A methionine in a helix of WtpC, the ATP-binding protein of a molybdate/tungstate importer from the TACK group, marks the site where a 120-residue nanobody is modelled to sit.

Target sequence: MKAVEVRGLSKEYSGRLVLRDVTFDVHEGEFFVLLGPNGSGKTTLLRILDLLEEPTAGKVFFEGEEVDYSKERATLRRKIGMVFQQTVLFDMSVFDNVAYPLKIRGDLAKAEIERKVARVLEDVELRGFERKNALSLSGGEAQRVALAQALVAEPKLLLLDEPTANLDPKNVSIVEGILSRLNREKKTTVIMTTHNMFQAERLAHRVALLNEGEIRAIGSFRDVFGYQSRLI

Starting nanobody: EVQLVESGGGLVQPGGSLTLSCAASGFIFIALYMAWYRQAPGKKRELVAGISAGGSTNYDDSVKGRFTISRDNAKNSVYLQMNSLRAEDTAVYYCARLGVDPDGGIFEVWGQGTLVTVSS

Predicted structure:
């Protein structure tokens, strides 16, 4: 079953075409990686999938239903978690940062919010961090708080825009482990962007190579990179 | 340090043929998607043909059946065979390539272009 389908998607800013007739799908429970150089259109595509921006042309389907960008989208947005490359946390506790998406819904009891936050902090290996000030965290801890924030409402789809680009190798490994576990054990559907081919090889079920706003190849890592993907 | 050098451009009559070549100089750890783009005077740069690392090809509709892209992995080169040339094919043709550095980072490099003029 398709979690997301994109058909003929184009996006233009002031006459400059950033995405050009992009077509692909993502299956439920898939770890799907958009791979490409900087400036290829990866972030723009994720913003459209996160319902932050309307495409210039083409269609997006979520769980088989066409997205109507002209209508209310709050119900769909609740099903989508998003992590941006640059982490921005509020000057408040870890708990308050992670709880924010649940509090703005206004329909959960305090005790239930506490349980959900505790669970998601465990999932990102930050058990016990609830009372720490978010601005005192290391970069790796801050990124895992951002991930917890995106996950706390239990989204159907997790969007990750270069989620490890600013992390040292140890923290890259930790975050990759968390993402792989969430996808494997909880069947969370993931769309992640990266410019790093080795990261795509480690994580992806399928890869789409995005270049100059177009999908150049799509399939398993082996399908896209062939023999040369194996070093020398 | 990595440079792409196009060759094979020139003046040709309508209905004629040309073969464009693109070779890399400098170090490329892994070569990926390779493509030819063109830019006619007063127009935006557009994709003409591309070829993936696995050999899959794609073409702009305006050149299908007339142009053929191929690659020689041993020479790290890409070619564009252009047949049945028309006046509207007149443009500067650019080679572009995605590559991978030793740390796994994907980058893009462009050639300087070669002029193809189709005129009687």
């Amino acid at each position: 079953m398709k979690a997301v389908e994109v058909r003929g998607l184009s996006k233009e800013y002031s006459g400059r075409l950033v995405l050009r007739d992009v077509t692909f799908d993502v299956h439920e429970g898939e770890f799907f990686v958009l791979l490409g150089p900087n400036g290829s259109g990866k972030t723009t595509l994720l913003r459209i999938l996160d319902l932050l921006e309307e495409p210039t042309a083409g269609k997006v389907f979520f769980e088989g239903e066409e997205v109507d960008y002209s209508k209310e989208r709050a119900t769909l947005r609740r099903k989508i978690g998003m992590v941006f490359q640059q982490t921005v946390l509020f000057d408040m506790s870890v708990f308050d940062n992670v709880a924010y998406p649940l509090k703005i819904r206004g329909d959960l009891a305090k005790a239930e919010i506490e349980r959900k936050v505790a669970r998601v902090l465990e999932d990102v290996e930050l058990r016990g961090f609830e009372r720490k000030n978010a601005l005192s965290l290391s970069g790796g801890e801050a990124q895992r708080v951002a991930l917890a924030q995106a996950l706390v409402a239990e989204p159907k789809l997790l969007l990750l825009d270069e989620p490890t680009a600013n992390l040292d190798p140890k923290n890259v490994s930790i975050v990759e482990g968390i993402l792989s576990r969430l996808n494997r054990e909880k069947k969370t559907t993931v769309i992640m962007t990266t410019h790093n081919m080795f990261q795509a090889e480690r994580l992806a079920h399928r890869v789409a190579l995005l270049n100059e706003g177009e999908i150049r190849a799509i399939g398993s890592f082996r399908d896209v990179f062939g023999y040369q993907s194996r070093l020398i | 340090e990595v440079q792409l050098v196009e060759s094979g451009g020139g003046l040709v009559q309508p209905g004629g043929s040309l073969t464009l070549s693109c070779a890399a100089s400098g170090f490329i750890f892994i070569a990926l998607y390779m493509a030819w783009y063109r830019q006619a005077p007063g127009k935006k740069r557009e994709l003409v043909a591309g070829i993936s690392a696995g050999g899959s090809t794609n073409y702009d509709d305006s050149v299908k059946g007339r142009f053929t892209i191929s690659r020689d992995n041993a020479k790290n080169s890409v070619y564009l065979q252009m047949n049945s040339l028309r006046a509207e094919d007149t443009a500067v043709y650019y080679c572009a390539r995605l590559g991978v550095d030793p740390d796994g980072g994907i980058f893009e490099v462009w050639g300087q272009g070669t002029l193809v003029t189709v005129s009687s």

All structures and outcomes here come from computation, and none is measured. Numbering runs sequentially along each chain shown, not by an antibody scheme. Residues belong to the nanobody unless marked as the target's. Each variant is built on, and compared with, the best design so far.

Does D103→L retain less predicted affinity than the starting design? No, it retains about the same and is not adopted. This CDR3 position hydrogen-bonds to target N196 through its backbone, which leucine does just as aspartate did.

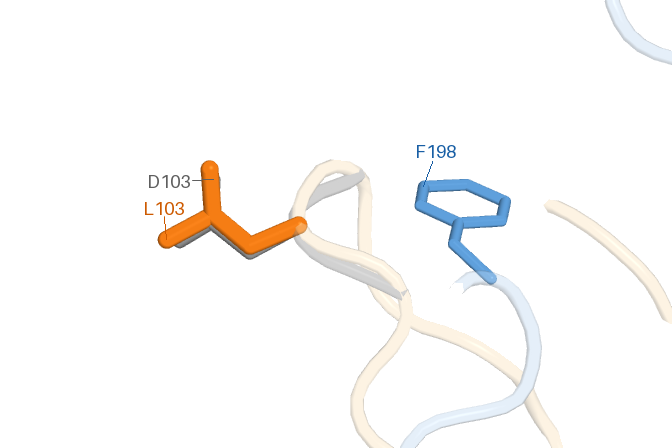
D103→L near target F198, with the old side chain in gray, the new one in orange and the target in blue. Dashes in these pictures mark polar contacts in a single prediction; the text follows the consensus of the predictions, so the two can differ.

Is E108→Q a gain-of-binding mutation in the model? No, it loses a great deal of predicted binding. In CDR3, E108 hydrogen-bonds to target N211 and lies against target E212. Removing a charge beside a like charge looks helpful, yet the glutamine variant cannot be placed reliably. The contacts do not explain why.

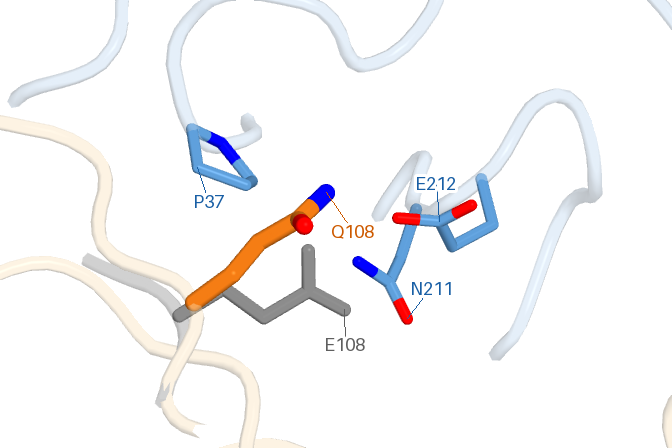
E108→Q laid onto the earlier design's pose, beside target P37, N211 and E212.

Do G105→Y and E108→L together tighten or loosen the modelled complex? They loosen it severely, leaving no dependable arrangement. Tyrosine adds bulk to CDR3 near target H195 and N196, while leucine cannot hydrogen-bond to target N211. Either could be responsible, though the previous variant casts suspicion on losing E108.

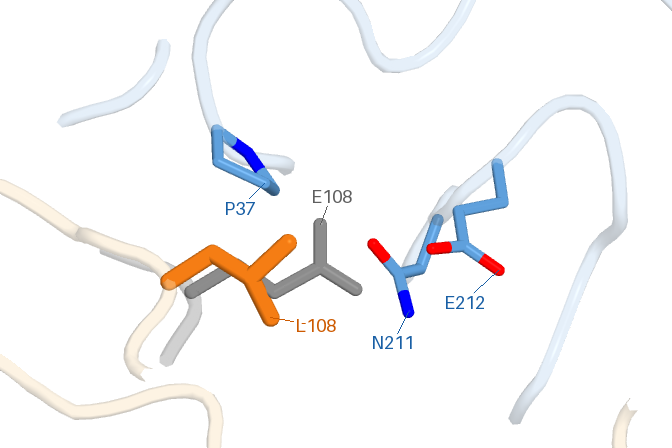
E108→L beside target P37, N211 and E212.

Does G105→T leave predicted binding unchanged? No, it goes up, and T105 is carried forward. Glycine only grazes target H195 and N196, whereas threonine rests against the histidine. A small side chain probably fills space that glycine leaves empty.

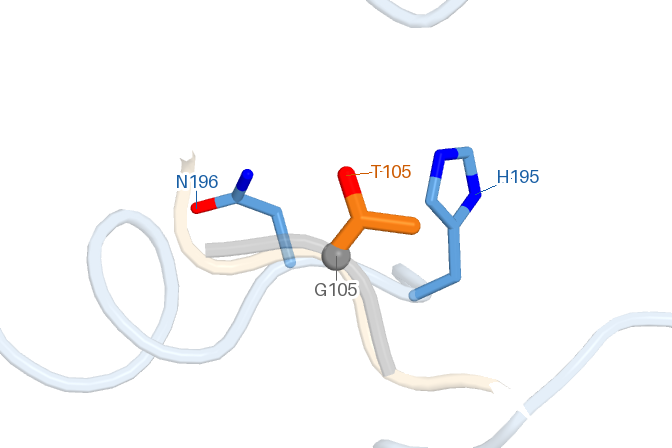
G105→T beside target H195 and N196.

Does I106→S give the target a stronger predicted partner? No, a far weaker one. In CDR3, I106 nestles against target L35, G36 and P37 and shares a backbone hydrogen bond with target H195. With serine the model finds no convincing fit, probably because a small polar group covers this nonpolar patch poorly.

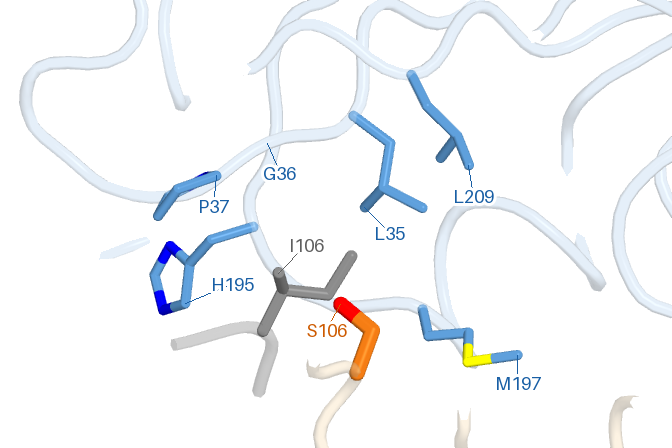
I106→S among target L35, G36, P37 and H195.

I106→V: keep or toss, by predicted binding? Either would do, since it is about the same, and isoleucine stays. Valine touches target L35, G36 and H195 and preserves the backbone hydrogen bond, suggesting that a shorter branched hydrocarbon suffices.

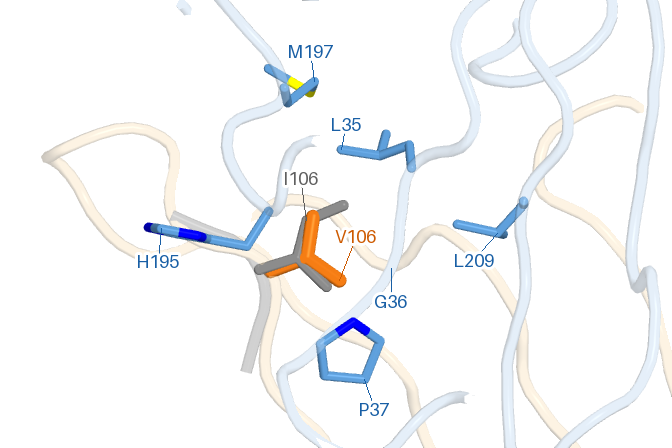
I106→V among target L35, G36, P37 and H195.

Does the variant with F29→Y and Y33→D retain less predicted affinity? Yes, far less, and its position on the target becomes uncertain. In CDR1, F29 only brushes target F198 and I232, while Y33 leans on target R216. Aspartate might seem to suit an arginine, but it gives up the ring's broad surface. That is a plausible cause, although neither mutation is tested alone.

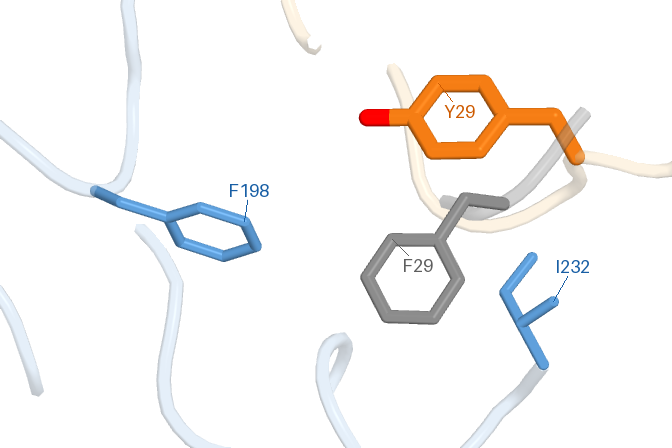
F29→Y laid onto the earlier design's pose, near target F198 and I232.

Should L32→I count as a predicted gain in binding? No, it is neutral and is set aside. Both isomers give CDR1 a hydrophobic contact with target F225. Changes elsewhere, including a hydrogen bond from framework Y37 to target N211, bring no net benefit.

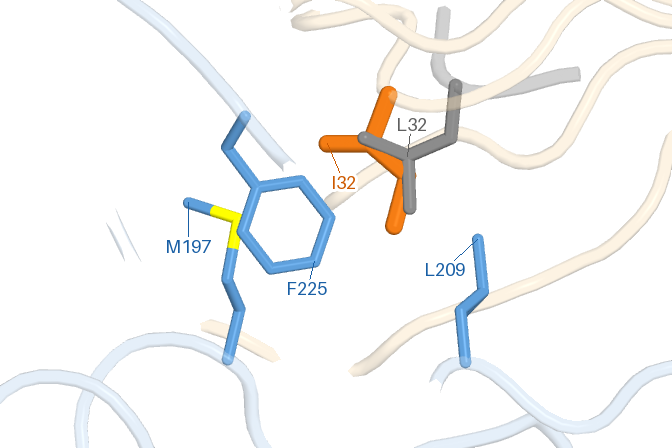
L32→I near target M197, L209 and F225.

In the model, do L32→I and A53→S together tighten or loosen the complex? They tighten it, and both are kept. I32 now touches target M197 as well as F225. In CDR2, A53 scarcely reaches target Q228, but serine hydrogen-bonds to the backbone of target F225. Since L32→I alone is neutral, the new hydroxyl probably makes the difference.

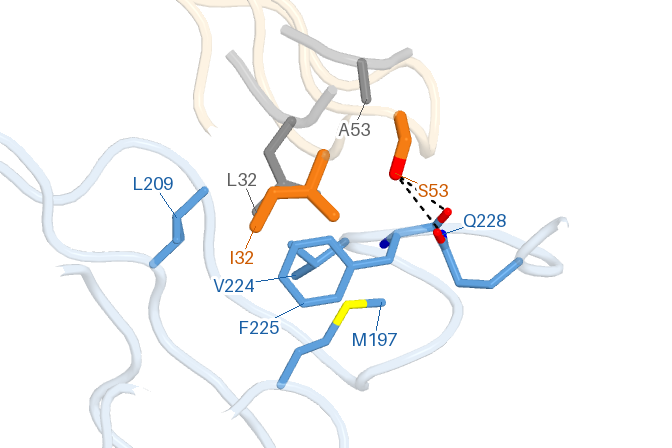
L32→I and A53→S near target M197, F225 and Q228.

Is computed binding unchanged by S56→I? No, it rises, and I56 joins the best design so far. Serine at this CDR2 position hardly meets target A217, while isoleucine lies against both target A217 and V224. Covering these nonpolar side chains likely explains the gain.

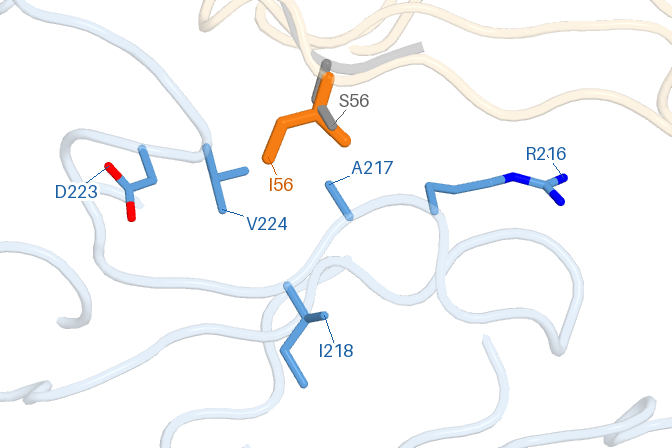
S56→I beside target A217 and V224.

Is I30→R expected to make a stronger partner? No, an equivalent one, so I30 remains. Arginine turns a glancing CDR1 contact with target Q228 into a hydrogen bond. That bond may only just repay the cost of displacing water and restraining a long side chain.

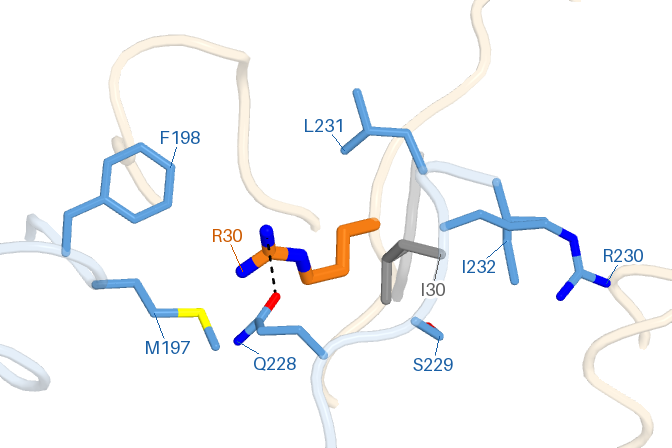
I30→R near target M197, F198 and Q228.

I32→E with G54→V: keep or toss? Toss, as predicted binding worsens sharply. Glutamate gives up the hydrophobic contacts with target M197 and F225 and finds no stable replacement. In CDR2, valine loses glycine's backbone hydrogen bond to target V224 and merely skims target D223, F225 and G226. The bond from S52 to target V224 also disappears. The two mutations' effects cannot be separated here.

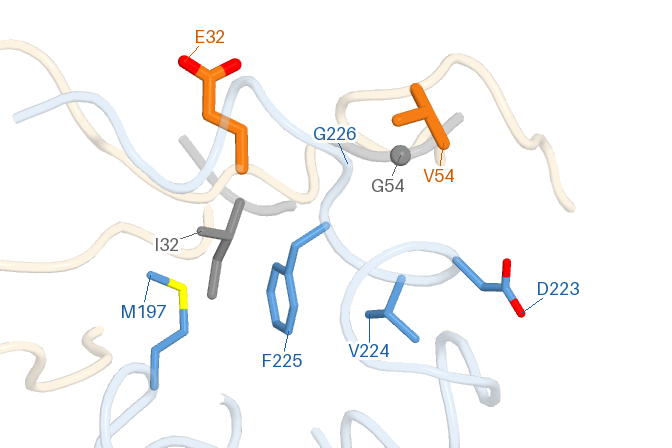
G54→V and I32→E near target M197, V224 and F225.

Does pairing S52→T with I106→V leave less predicted affinity? No, the variant holds more, and both mutations are carried forward. Like serine, T52 in CDR2 touches target V224 and hydrogen-bonds to its backbone. V106 keeps isoleucine's contacts, and I30 gains one with target M197. The earlier neutral result for valine hints that threonine matters, but no variant isolates it, and the contacts explain little.

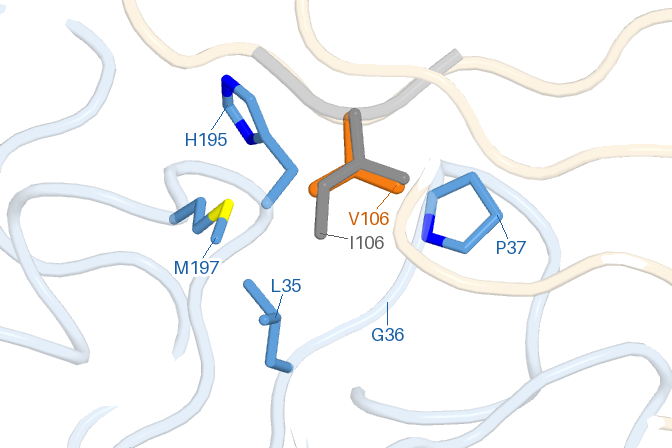
I106→V among target L35, G36, P37 and H195.

Is L98→Q a gain-of-binding mutation in the model? No, it brings a large predicted loss. In CDR3, leucine fits against target P37, L209 and N211, which glutamine hardly reaches. The nanobody shifts, and V106 loses touch with target G36 and P37. A polar amide seems a poor substitute for this hydrophobic anchor.

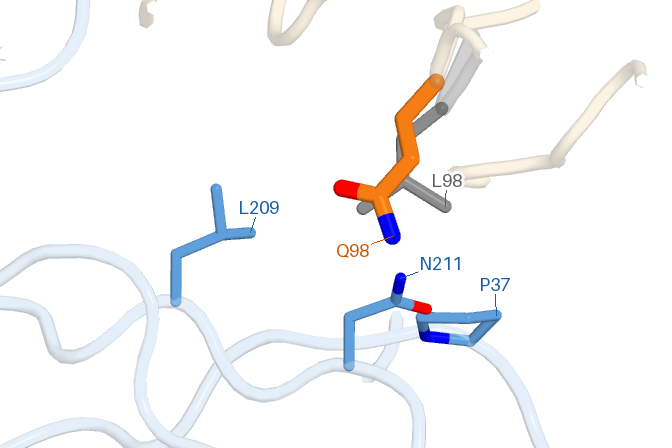
L98→Q beside target P37, L209 and N211.

Does T52→F tighten or loosen the modelled complex? It loosens it greatly. The ring reaches target L209, R216, A217, V224 and F225, but the hydrogen bonds from both T52 and G54 to the backbone of target V224 are gone. Its bulk probably pries CDR2 away from that backbone, and wider contact does not compensate.

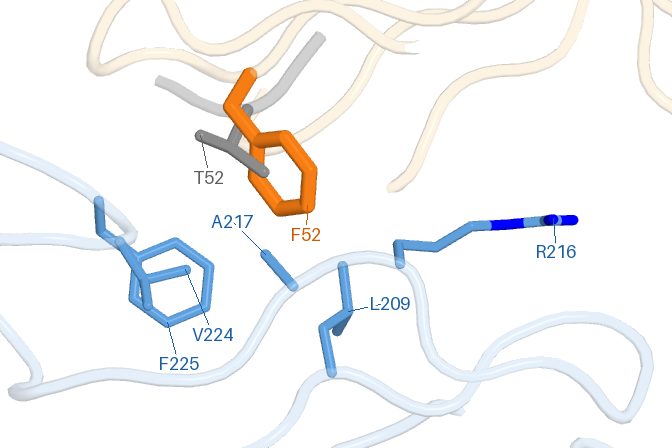
T52→F among target L209, R216, A217, V224 and F225.

Does the reversion I32→L leave predicted binding unchanged? Yes, essentially, and I32 stays. Leucine meets target M197 and F225 just as isoleucine does, so hydrophobic character appears to matter more here than branching.

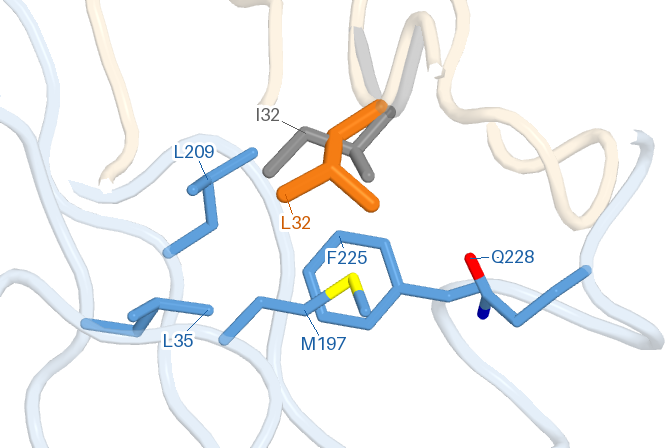
I32→L near target M197 and F225.

Does G54→I offer the target a stronger partner in the model? No, a weaker one. Isoleucine gains contact with target V224 and F225 but loses glycine's backbone hydrogen bond, and T52 lets go of target V224. As with valine here, a branched side chain seems to prevent the loop's close approach.

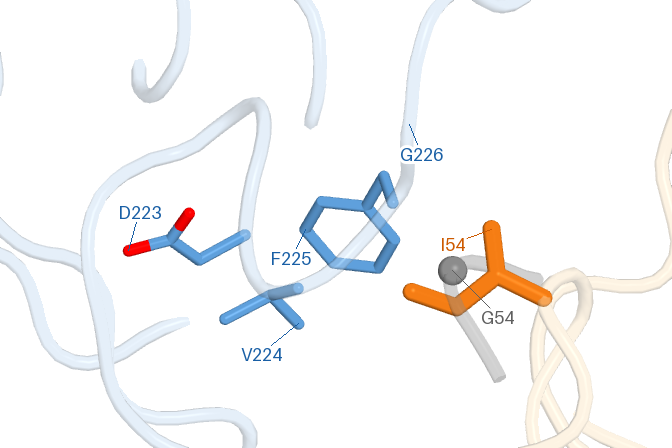
G54→I beside target D223, V224, F225 and G226.

The best design overall carries L32→I, S52→T, A53→S, S56→I, G105→T and I106→V. It is predicted to bind far better than the starting nanobody, and its interface is modelled with confidence.

Final sequence: EVQLVESGGGLVQPGGSLTLSCAASGFIFIAIYMAWYRQAPGKKRELVAGITSGGITNYDDSVKGRFTISRDNAKNSVYLQMNSLRAEDTAVYYCARLGVDPDGTVFEVWGQGTLVTVSS

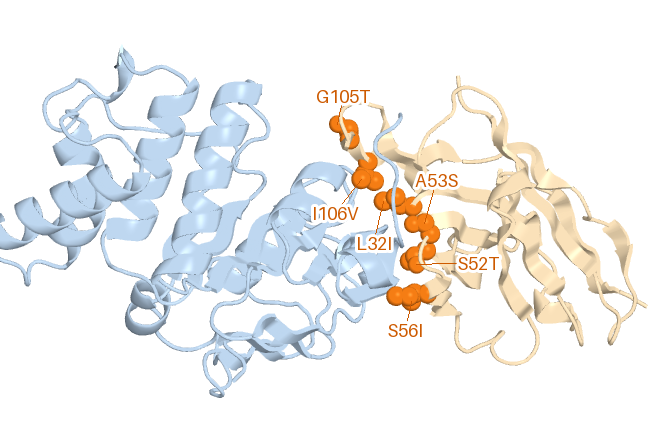
The whole final complex, with the target in pale blue, the nanobody in pale orange and side chains that differ from the start as orange spheres.

The predictions favor a CDR2 that lies close along the backbone of target V224 and F225. That means small hydroxyl side chains at 52 and 53 and glycine at 54, with isoleucine at 56 covering target A217 and V224. In CDR1, they favor leucine or isoleucine at 32 against target M197 and F225, and probably tyrosine at 33 against target R216.

In CDR3, they favor leucine at 98 and isoleucine or valine at 106 over the patch formed by target L35, P37 and L209. Threonine suits 105 beside target H195, and glutamate suits 108 beside target N211 despite the nearby like charge. The changes to avoid are polar groups at 98, 106 and probably 32, bulk at 52 or 54, and replacement of E108.